# Substitutions in a nanobody modelled against a PTS sugar transporter subunit IIB

A threonine on a short helix, flanked by aliphatic side chains, lay at the heart of the site examined here. It belonged to the target, subunit IIB of a PTS sugar transporter from Coriobacteriales, possibly represented by only one domain. The binder was a nanobody. All structures and binding outcomes below are computed predictions, and none came from an assay.

Target sequence: MANKRVIIACGNGVATSTVVAAKVKDYCAANGVSIDVTQCRMIELHDKADDYDLVVTTGKFSDPDIKTPCIMAISLLTGINEEPTLQKIVAALQD

Starting nanobody sequence: QVQLVESGGGLVQAGGSLRLSCAASGFTLSTYSVAWYRQAPGKEREWVAAISSGGDDTRYADSVKGRFTISRDNAKNTVYLQMNSLKPEDTAVYYCNVFREDGGDLDEEYWGQGTQVTVSA

Co-folded model of the target and the binder:
Amino acid sequence: MANKRVIIACGNGVATSTVVAAKVKDYCAANGVSIDVTQCRMIELHDKADDYDLVVTTGKFSDPDIKTPCIMAISLLTGINEEPTLQKIVAALQD
Amino acid sequence: QVQLVESGGGLVQAGGSLRLSCAASGFTLSTYSVAWYRQAPGKEREWVAAISSGGDDTRYADSVKGRFTISRDNAKNTVYLQMNSLKPEDTAVYYCNVFREDGGDLDEEYWGQGTQVTVSA
């Protein structure tokens, strides 16, 4: 069974911390979802996003040509009220 | 129309204090979480501190814990960043922005022009 592929992008110049990537990976694992995480800059998403099962961003991202679902996760950067965002991510990765 | 305006920056000696303000116009801050960010020349913008919409949850980046305090005053539609024990490495343009606690999208990103903080040795 192949792992789900998640790409995490810095939003609008805000540096994406490895803490966000770790939170997503740990929460998914605790819920039975194994993922591979790639970090990139927001500008790279237009070229990369459709190679992944989910896009997670810390800023607004919109591209009508991209089919991969996108979840905005600034709560994971700050740590405030992060559980609803983590639940959305797991749900998006469960078939 | 909808605007966030940062103020309160300035030049201060190391060890000094400044209080930054983030004032909203055209909308009410009380339903949003607010975060402060900073950007030094040649570096990416980094998160500094955040406060929940109710004000009961505050979080800080490790580099500022114990020195900076975020607070809000809903009557003034304003969020503050109290910066104590300032160091030269705190020199940056400081920005605030809002985010929704439920992870929902914003219609627009509301980055203002920021407020410059310069800490001399």

Residues are numbered sequentially along each chain, without an antibody numbering scheme. At the outset, the target's Thr78 was surrounded by the nanobody's framework Trp47, CDR2 residues Ala50 and Arg59, and CDR3 residue Phe99. Nanobody Glu44 formed a salt bridge with target Arg41, while Glu101 and Glu109 of CDR3 reached target Asn81 and Lys60, respectively. Every substitution was made in the nanobody, and each mutant was built from and compared with the incumbent, the best design up to that point.

1. F99L, in CDR3, ranked lower than the starting design. Phe99 had rested against the target's Ile74, Thr78 and Ile80, whereas the leucine mutant could not be placed on the target with confidence. Leucine is also hydrophobic, but probably lacked the breadth of a ring to cover this patch. The starting design remained the incumbent.

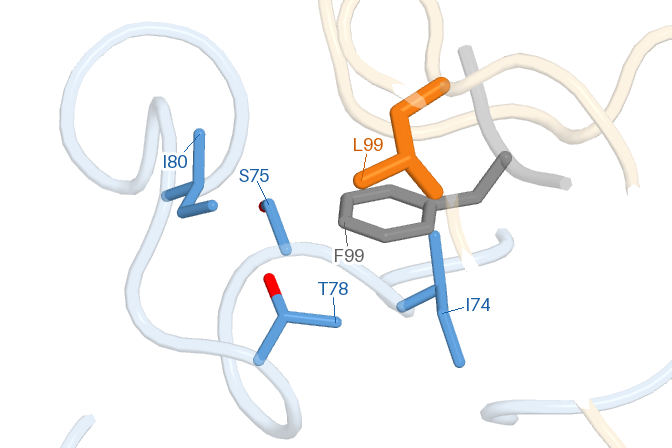
F99L beside target Ile74, Ser75, Thr78 and Ile80, with the old side chain in gray, the new one in orange and target residues in blue. These views use one predicted model apiece and draw its polar contacts as dashes; the text goes by what most predictions agree on, which may be fewer bonds.

2. S33T in CDR1 and F99Y in CDR3 together improved predicted binding. Ser33 had only grazed target Ile80; threonine, with its extra methyl group, lay against it and hydrogen-bonded to target Asn81. Tyr99 kept a ring against target Ile74 and Thr78, reached Ser75, and added hydrogen bonds to Thr78 and the Ile80 backbone. Both substitutions combined nonpolar contact with polar bonding, and their shares of the gain could not be separated. This mutant became the incumbent.

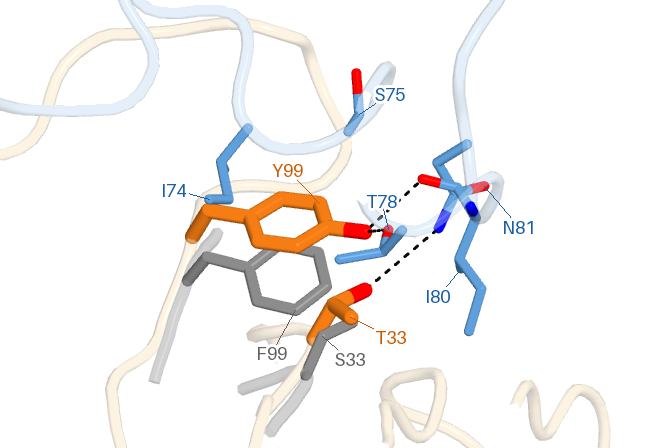
F99Y and S33T with target Ile74, Ser75, Thr78, Ile80 and Asn81.

3. With R59Y, in CDR2, predicted binding was greatly reduced. Arg59 had hydrogen-bonded to the backbone of target Gly79 while lying alongside Ile80. The mutant yielded no reliable pose and was discarded. A long, flexible hydrogen-bond donor presumably suited this target loop in a way that a rigid ring could not.

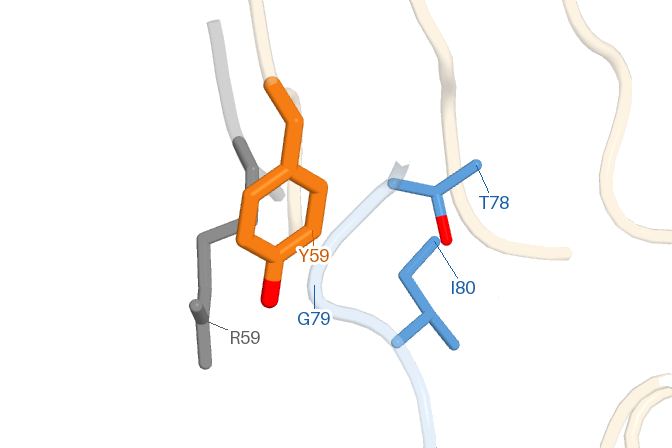
R59Y near target Thr78, Gly79 and Ile80.

4. The CDR3 substitution L106D ranked far higher. Leu106 had touched target Met72, but aspartate made no lasting contact, so the local chemistry did not explain the gain. The nanobody shifted as a whole: framework Tyr37 left target Ile74 for Val14 and Leu77, framework Glu44 met target Ala15, and Thr33 lost its bond to target Asn81. Giving up a hydrophobic contact may have freed the binder to seat its framework better. The mutant became the incumbent.

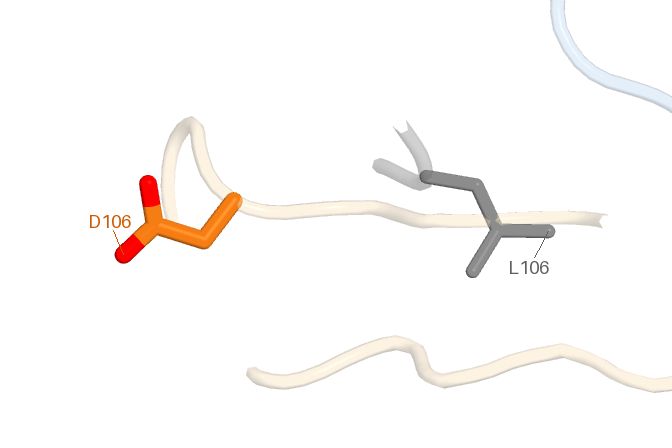
L106D, with the old binder laid onto the new pose and no target residue close enough to be drawn.

5. G103L and E109Y, both in CDR3, ranked far worse as a pair. Position 103 stayed at the fringe of target Lys88. Glu109 had contacted target Gly59 and Ile74 and hydrogen-bonded to the Lys60 backbone; tyrosine lost that bond and lay against Met72 and Ile74. The pose moved, undoing the framework contacts with target Val14, Ala15 and Leu77. Loss of the polar anchor was a plausible cause, although it was not tested alone. Neither substitution was kept.

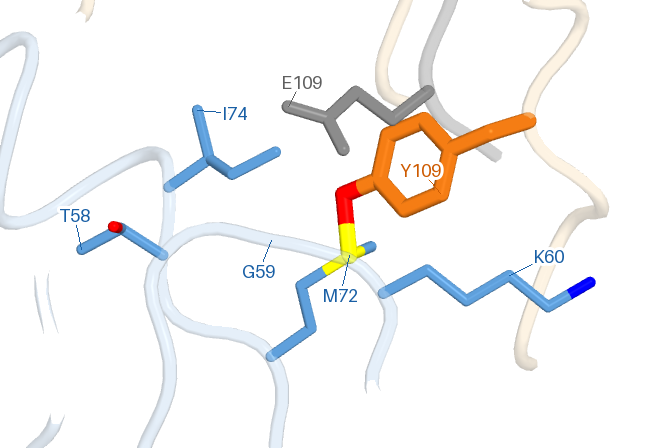
E109Y with target Thr58, Gly59, Lys60, Met72 and Ile74.

6. Y99W sharply reduced predicted binding and was not retained. Tryptophan contacted target Met72 and Ile74, giving up the tyrosine's contact with Ser75 and hydrogen bond to Thr78. The nanobody moved, and its framework Arg45 lost a backbone-to-backbone bond with target Gly13. The larger indole apparently could not occupy the tyrosine's place against the helix.

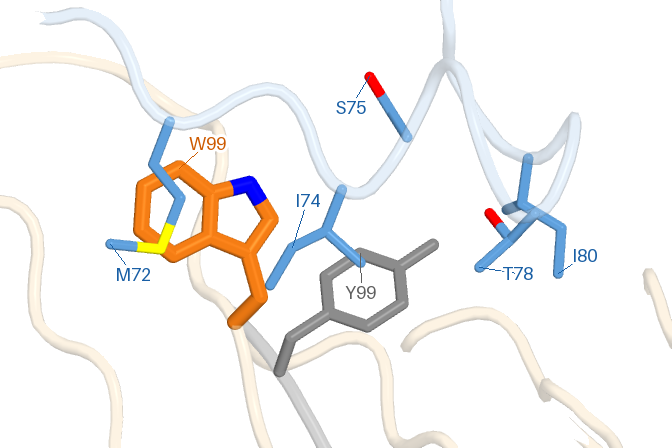
Y99W with target Met72, Ile74, Ser75, Thr78 and Ile80.

7. The double mutant Y99E, E101Y ranked far below the incumbent. Glu99 still hydrogen-bonded to target Thr78 and added a bond to the Ser75 backbone, but offered no ring. Glu101 had bonded to the backbone of target Ile74 and Ser75 and to the Ser75 and Thr85 side chains, an arrangement suited to a carboxylate at the start of a helix. Tyr101 made only a backbone bond to target Lys88, and the pose shifted. Either change could have been costly, and both were dropped.

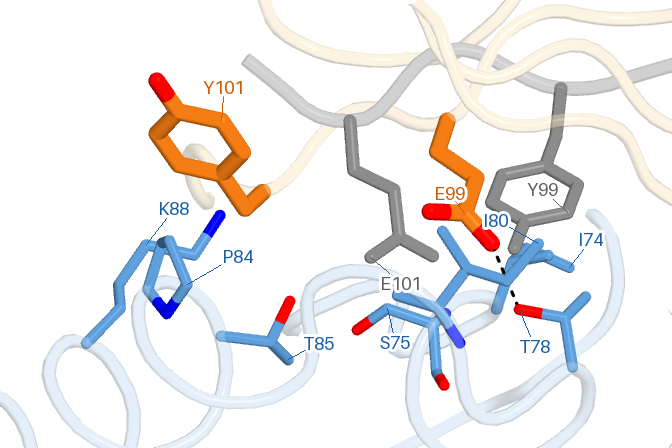
Y99E and E101Y with target Ile74, Ser75, Thr78, Ile80, Pro84, Thr85 and Lys88.

8. R100L, in CDR3, left predicted binding essentially unchanged. Arginine and leucine alike only brushed target Met72, which suggested that this side chain contributed little to recognition. The incumbent stood.

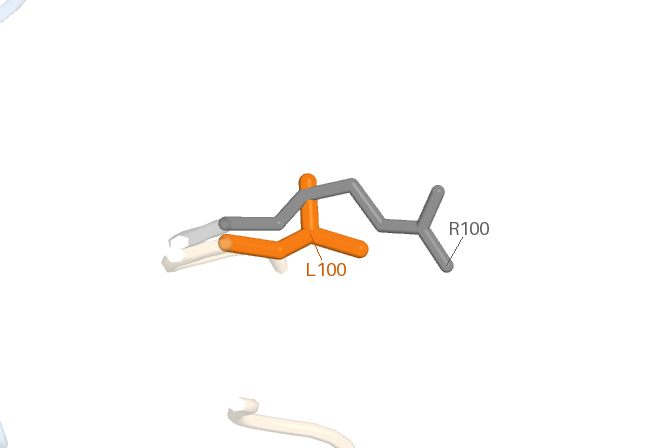
R100L, with no target residue close enough to be drawn.

9. Y99F combined with R100K ranked lower. Lys100 was as marginal to target Met72 as arginine had been. Phe99 preserved the contacts with target Ile74, Ser75 and Thr78 but could not hydrogen-bond to Thr78, and nanobody Thr33 lost touch with target Ile80. Since position 100 had tolerated leucine, the missing hydroxyl was the likelier cause. The pair was set aside.

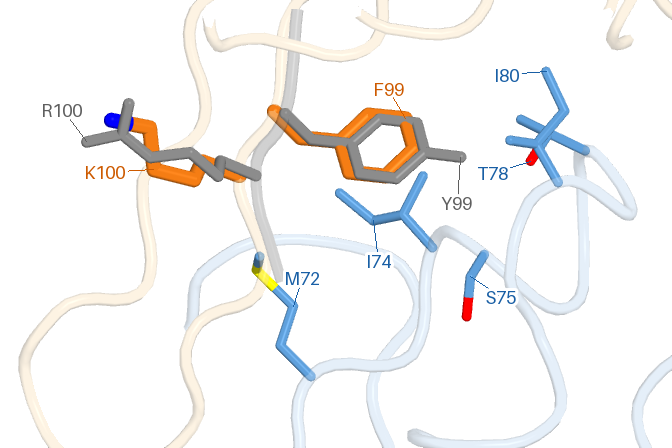
Y99F and R100K with target Met72, Ile74, Ser75, Thr78 and Ile80.

10. D57E in CDR2 with G103L in CDR3 ranked about level with the incumbent, which was kept. Glu57 skimmed target Ile80 and Asn81, much as aspartate had skimmed Ile80. Leu103 gained contact with target Lys88, to no net benefit. This tolerance of G103L pointed toward E109Y as the damaging substitution in mutant 5.

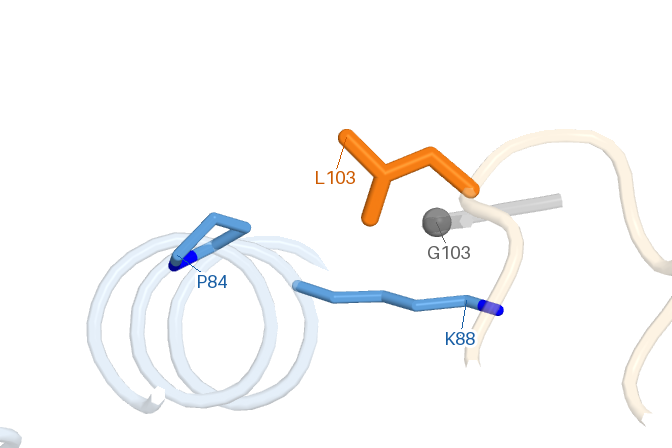
G103L near target Pro84 and Lys88.

11. Predicted binding was reduced by D107V, in CDR3. Valine maintained the aspartate's contact with target Met72 but lost its backbone hydrogen bond to target Lys60. Nanobody Glu101 also lost contact with target Met72 and Ala73 and its bond to the Ile74 backbone. A hydrophobic residue here may have rearranged the loop, besides removing a negative charge near the lysine. Asp107 was retained.

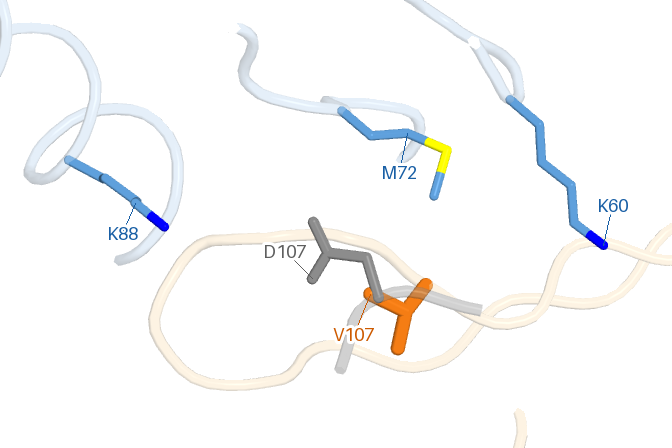
D107V with target Lys60, Met72 and Lys88.

12. Y99F on its own ranked far worse. Without the hydroxyl, the ring lay against target Met72 and Ile74, away from Ser75 and Thr78, and nanobody Thr33 again lost target Ile80. This mutant isolated the hydroxyl's contribution and suggested that its bond to Thr78 helped position the ring. Why the penalty exceeded that of mutant 9 was unclear. Tyr99 stayed.

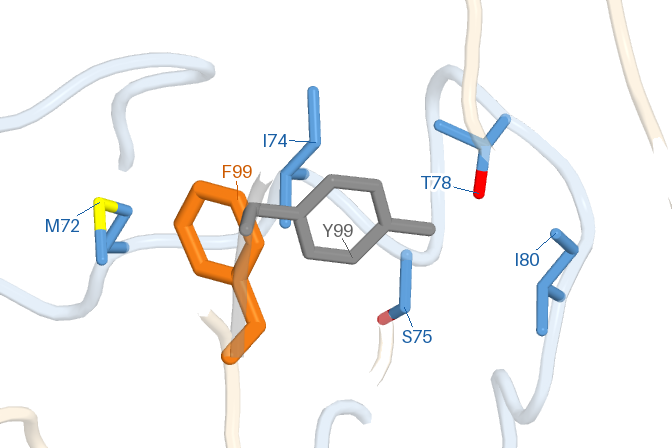
Y99F with target Met72, Ile74, Ser75, Thr78 and Ile80.

13. D57M together with E101N reduced predicted binding. Met57 remained peripheral to target Ile80. Asn101 bonded to target Asn81 and Thr85, abandoning the glutamate's bonds to Ile74 and Ser75, while nanobody Ser52 lost contact with target Ile80. Leaving the start of the helix without its carboxylate probably mattered most, though the substitutions were not separated. Neither was carried forward.

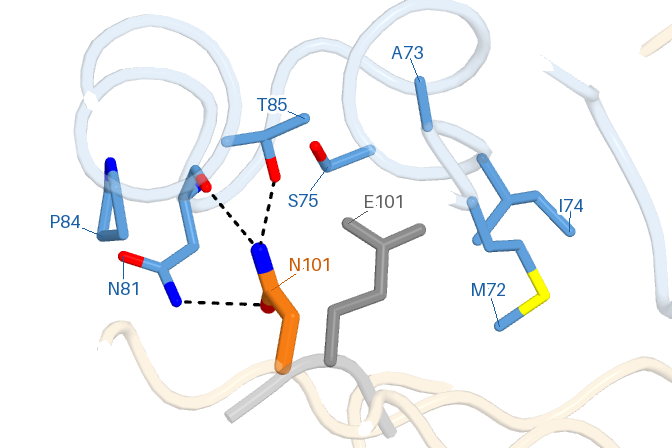
E101N with target Met72, Ala73, Ile74, Ser75, Asn81, Pro84 and Thr85.

14. N97W, at the base of CDR3, ranked much lower and was discarded. Asparagine had scarcely reached target Ile74, whereas tryptophan pressed against both Ile74 and Met72. The nanobody moved, forming other framework contacts but losing those with target Val14, Ala15 and Leu77. The added bulk seemed to act as a wedge.

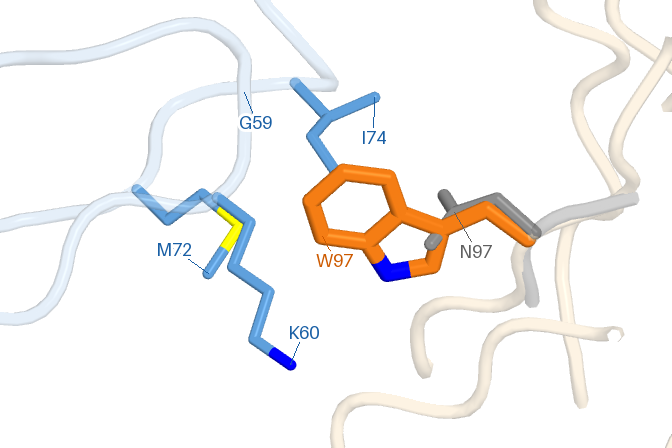
N97W with target Gly59, Lys60, Met72 and Ile74, the old binder laid onto the new pose.

15. D107L greatly reduced predicted binding. Leucine touched target Ile74 as well as Met72, but the backbone bond to target Lys60 disappeared, as it had with valine. This time the whole pose shifted, and the framework lost target Val14, Ala15 and Leu77. Extra hydrophobic contact evidently did not make up for the aspartate, which remained in place.

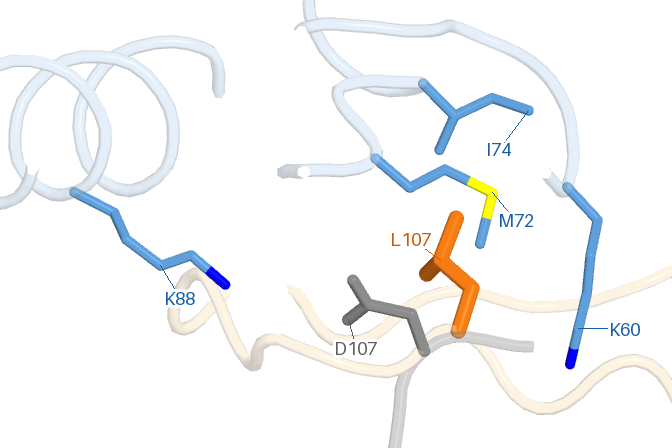
D107L with target Lys60, Met72, Ile74 and Lys88.

16. The single substitution E101T ranked worse than the incumbent. Threonine made only a backbone hydrogen bond to target Asn81, and the glutamate's bonds to target Ile74, Ser75 and Thr85 were lost. As with asparagine, no other residue took them over, which probably accounted for the decline. The mutant was dropped.

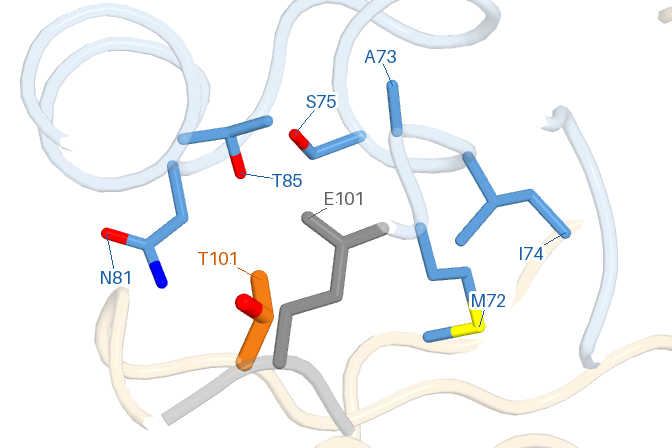
E101T with target Met72, Ala73, Ile74, Ser75, Asn81 and Thr85.

17. Y99I with G103R ranked far lower. Isoleucine touched only target Ile74, and Arg103 made a backbone hydrogen bond to target Lys88. The pose shifted at the expense of the framework contacts with target Val14, Ala15 and Leu77. Losing both ring and hydroxyl at position 99 was a likely cause, although the arginine may have contributed. The incumbent was unchanged.

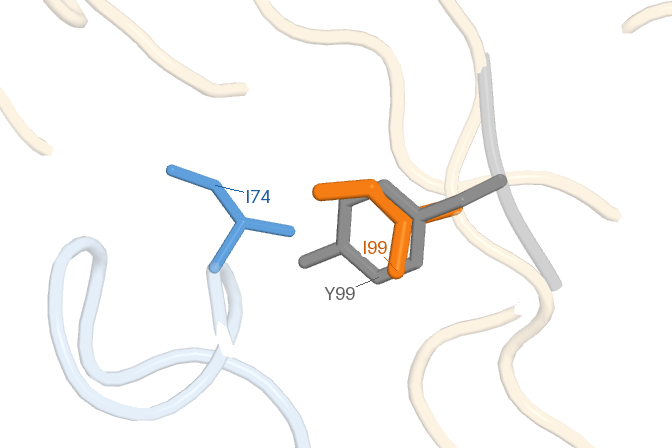
Y99I beside target Ile74, with the old binder laid onto the new pose.

18. With E101R, predicted binding was improved. Arginine kept none of the glutamate's contacts and had no stable partner on the target. However, the neighbouring nanobody residue Asp102 moved against target Met72 and Ala73 and hydrogen-bonded to the Ala73 backbone. In this model it also bonded to the backbone of target Ile74 and Ser75 and to the Ser75 and Thr85 side chains. The site thus kept a carboxylate, perhaps a better-placed one. This mutant became the incumbent.

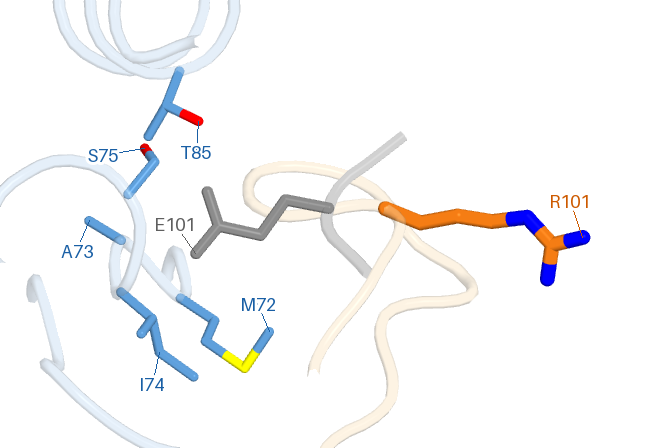
E101R with target Met72, Ala73, Ile74, Ser75 and Thr85.

19. Y99R and E109R together ranked far worse. They removed the tyrosine that bonded to target Thr78 and the glutamate that bonded to the backbone of target Lys60, and no dependable pose emerged. Arginine probably suited neither the largely nonpolar helix face nor the surroundings of a lysine, but the two effects could not be distinguished. Both were rejected.

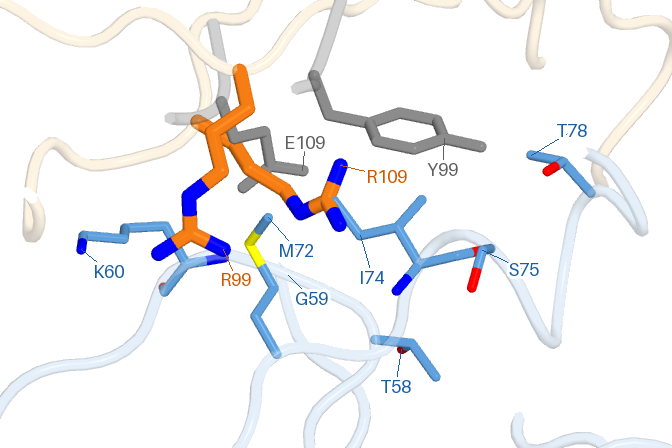
Y99R and E109R with target Thr58, Gly59, Lys60, Met72, Ile74, Ser75 and Thr78, the mutant laid onto the earlier design's pose.

Mutant 18 was the best design overall. Carrying S33T, F99Y, E101R and L106D, it ranked far higher than the starting nanobody, and its interface was predicted with confidence.

Final nanobody sequence: QVQLVESGGGLVQAGGSLRLSCAASGFTLSTYTVAWYRQAPGKEREWVAAISSGGDDTRYADSVKGRFTISRDNAKNTVYLQMNSLKPEDTAVYYCNVYRRDGGDDDEEYWGQGTQVTVSA

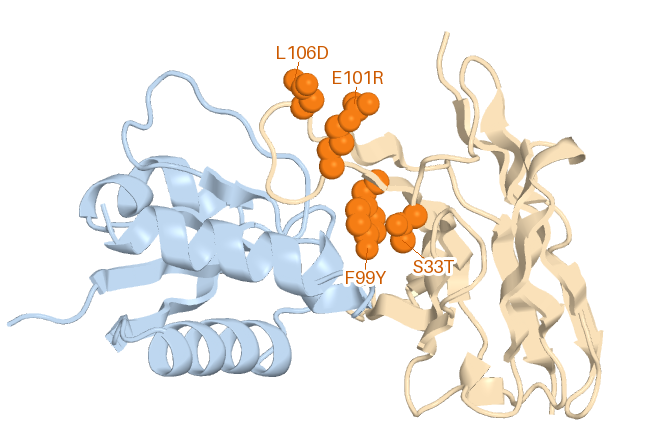
The whole final complex, with the target in pale blue, the nanobody in pale orange and the side chains that differ from the start as orange spheres.

For this target, the predictions favored tyrosine at nanobody position 99, its ring against target Ile74 and Ser75 and its hydroxyl bonded to Thr78. They favored a carboxylate at the start of that helix, supplied best by nanobody Asp102 with arginine at 101. Near target Lys60 they favored the acidic Asp107 and Glu109, the former making a salt bridge in the final model. At the target's Gly79 and Ile80, they favored nanobody Arg59, accompanied by the small side chains of Thr33, Ala50 and Ser52.

The favored pose, reached with aspartate at nanobody position 106, also relied on the framework. Tyr37, Trp47 and Trp111 covered target Val14, Leu77 and Thr78 between them, Arg45 bonded to the backbone of the target loop from Asn12 to Ala15, and Glu44 paired with target Arg41.

Nanobody positions 57, 100 and 103 tolerated some substitutions without gain. The predictions argued against replacing Tyr99 or Arg59, adding bulk at 97, putting hydrophobic residues at 107, or leaving the start of the helix without an acidic partner. Large hydrophobic side chains that reached toward target Met72 and Ile74 were repeatedly disfavored, since the framework tended to lose its seat when they did.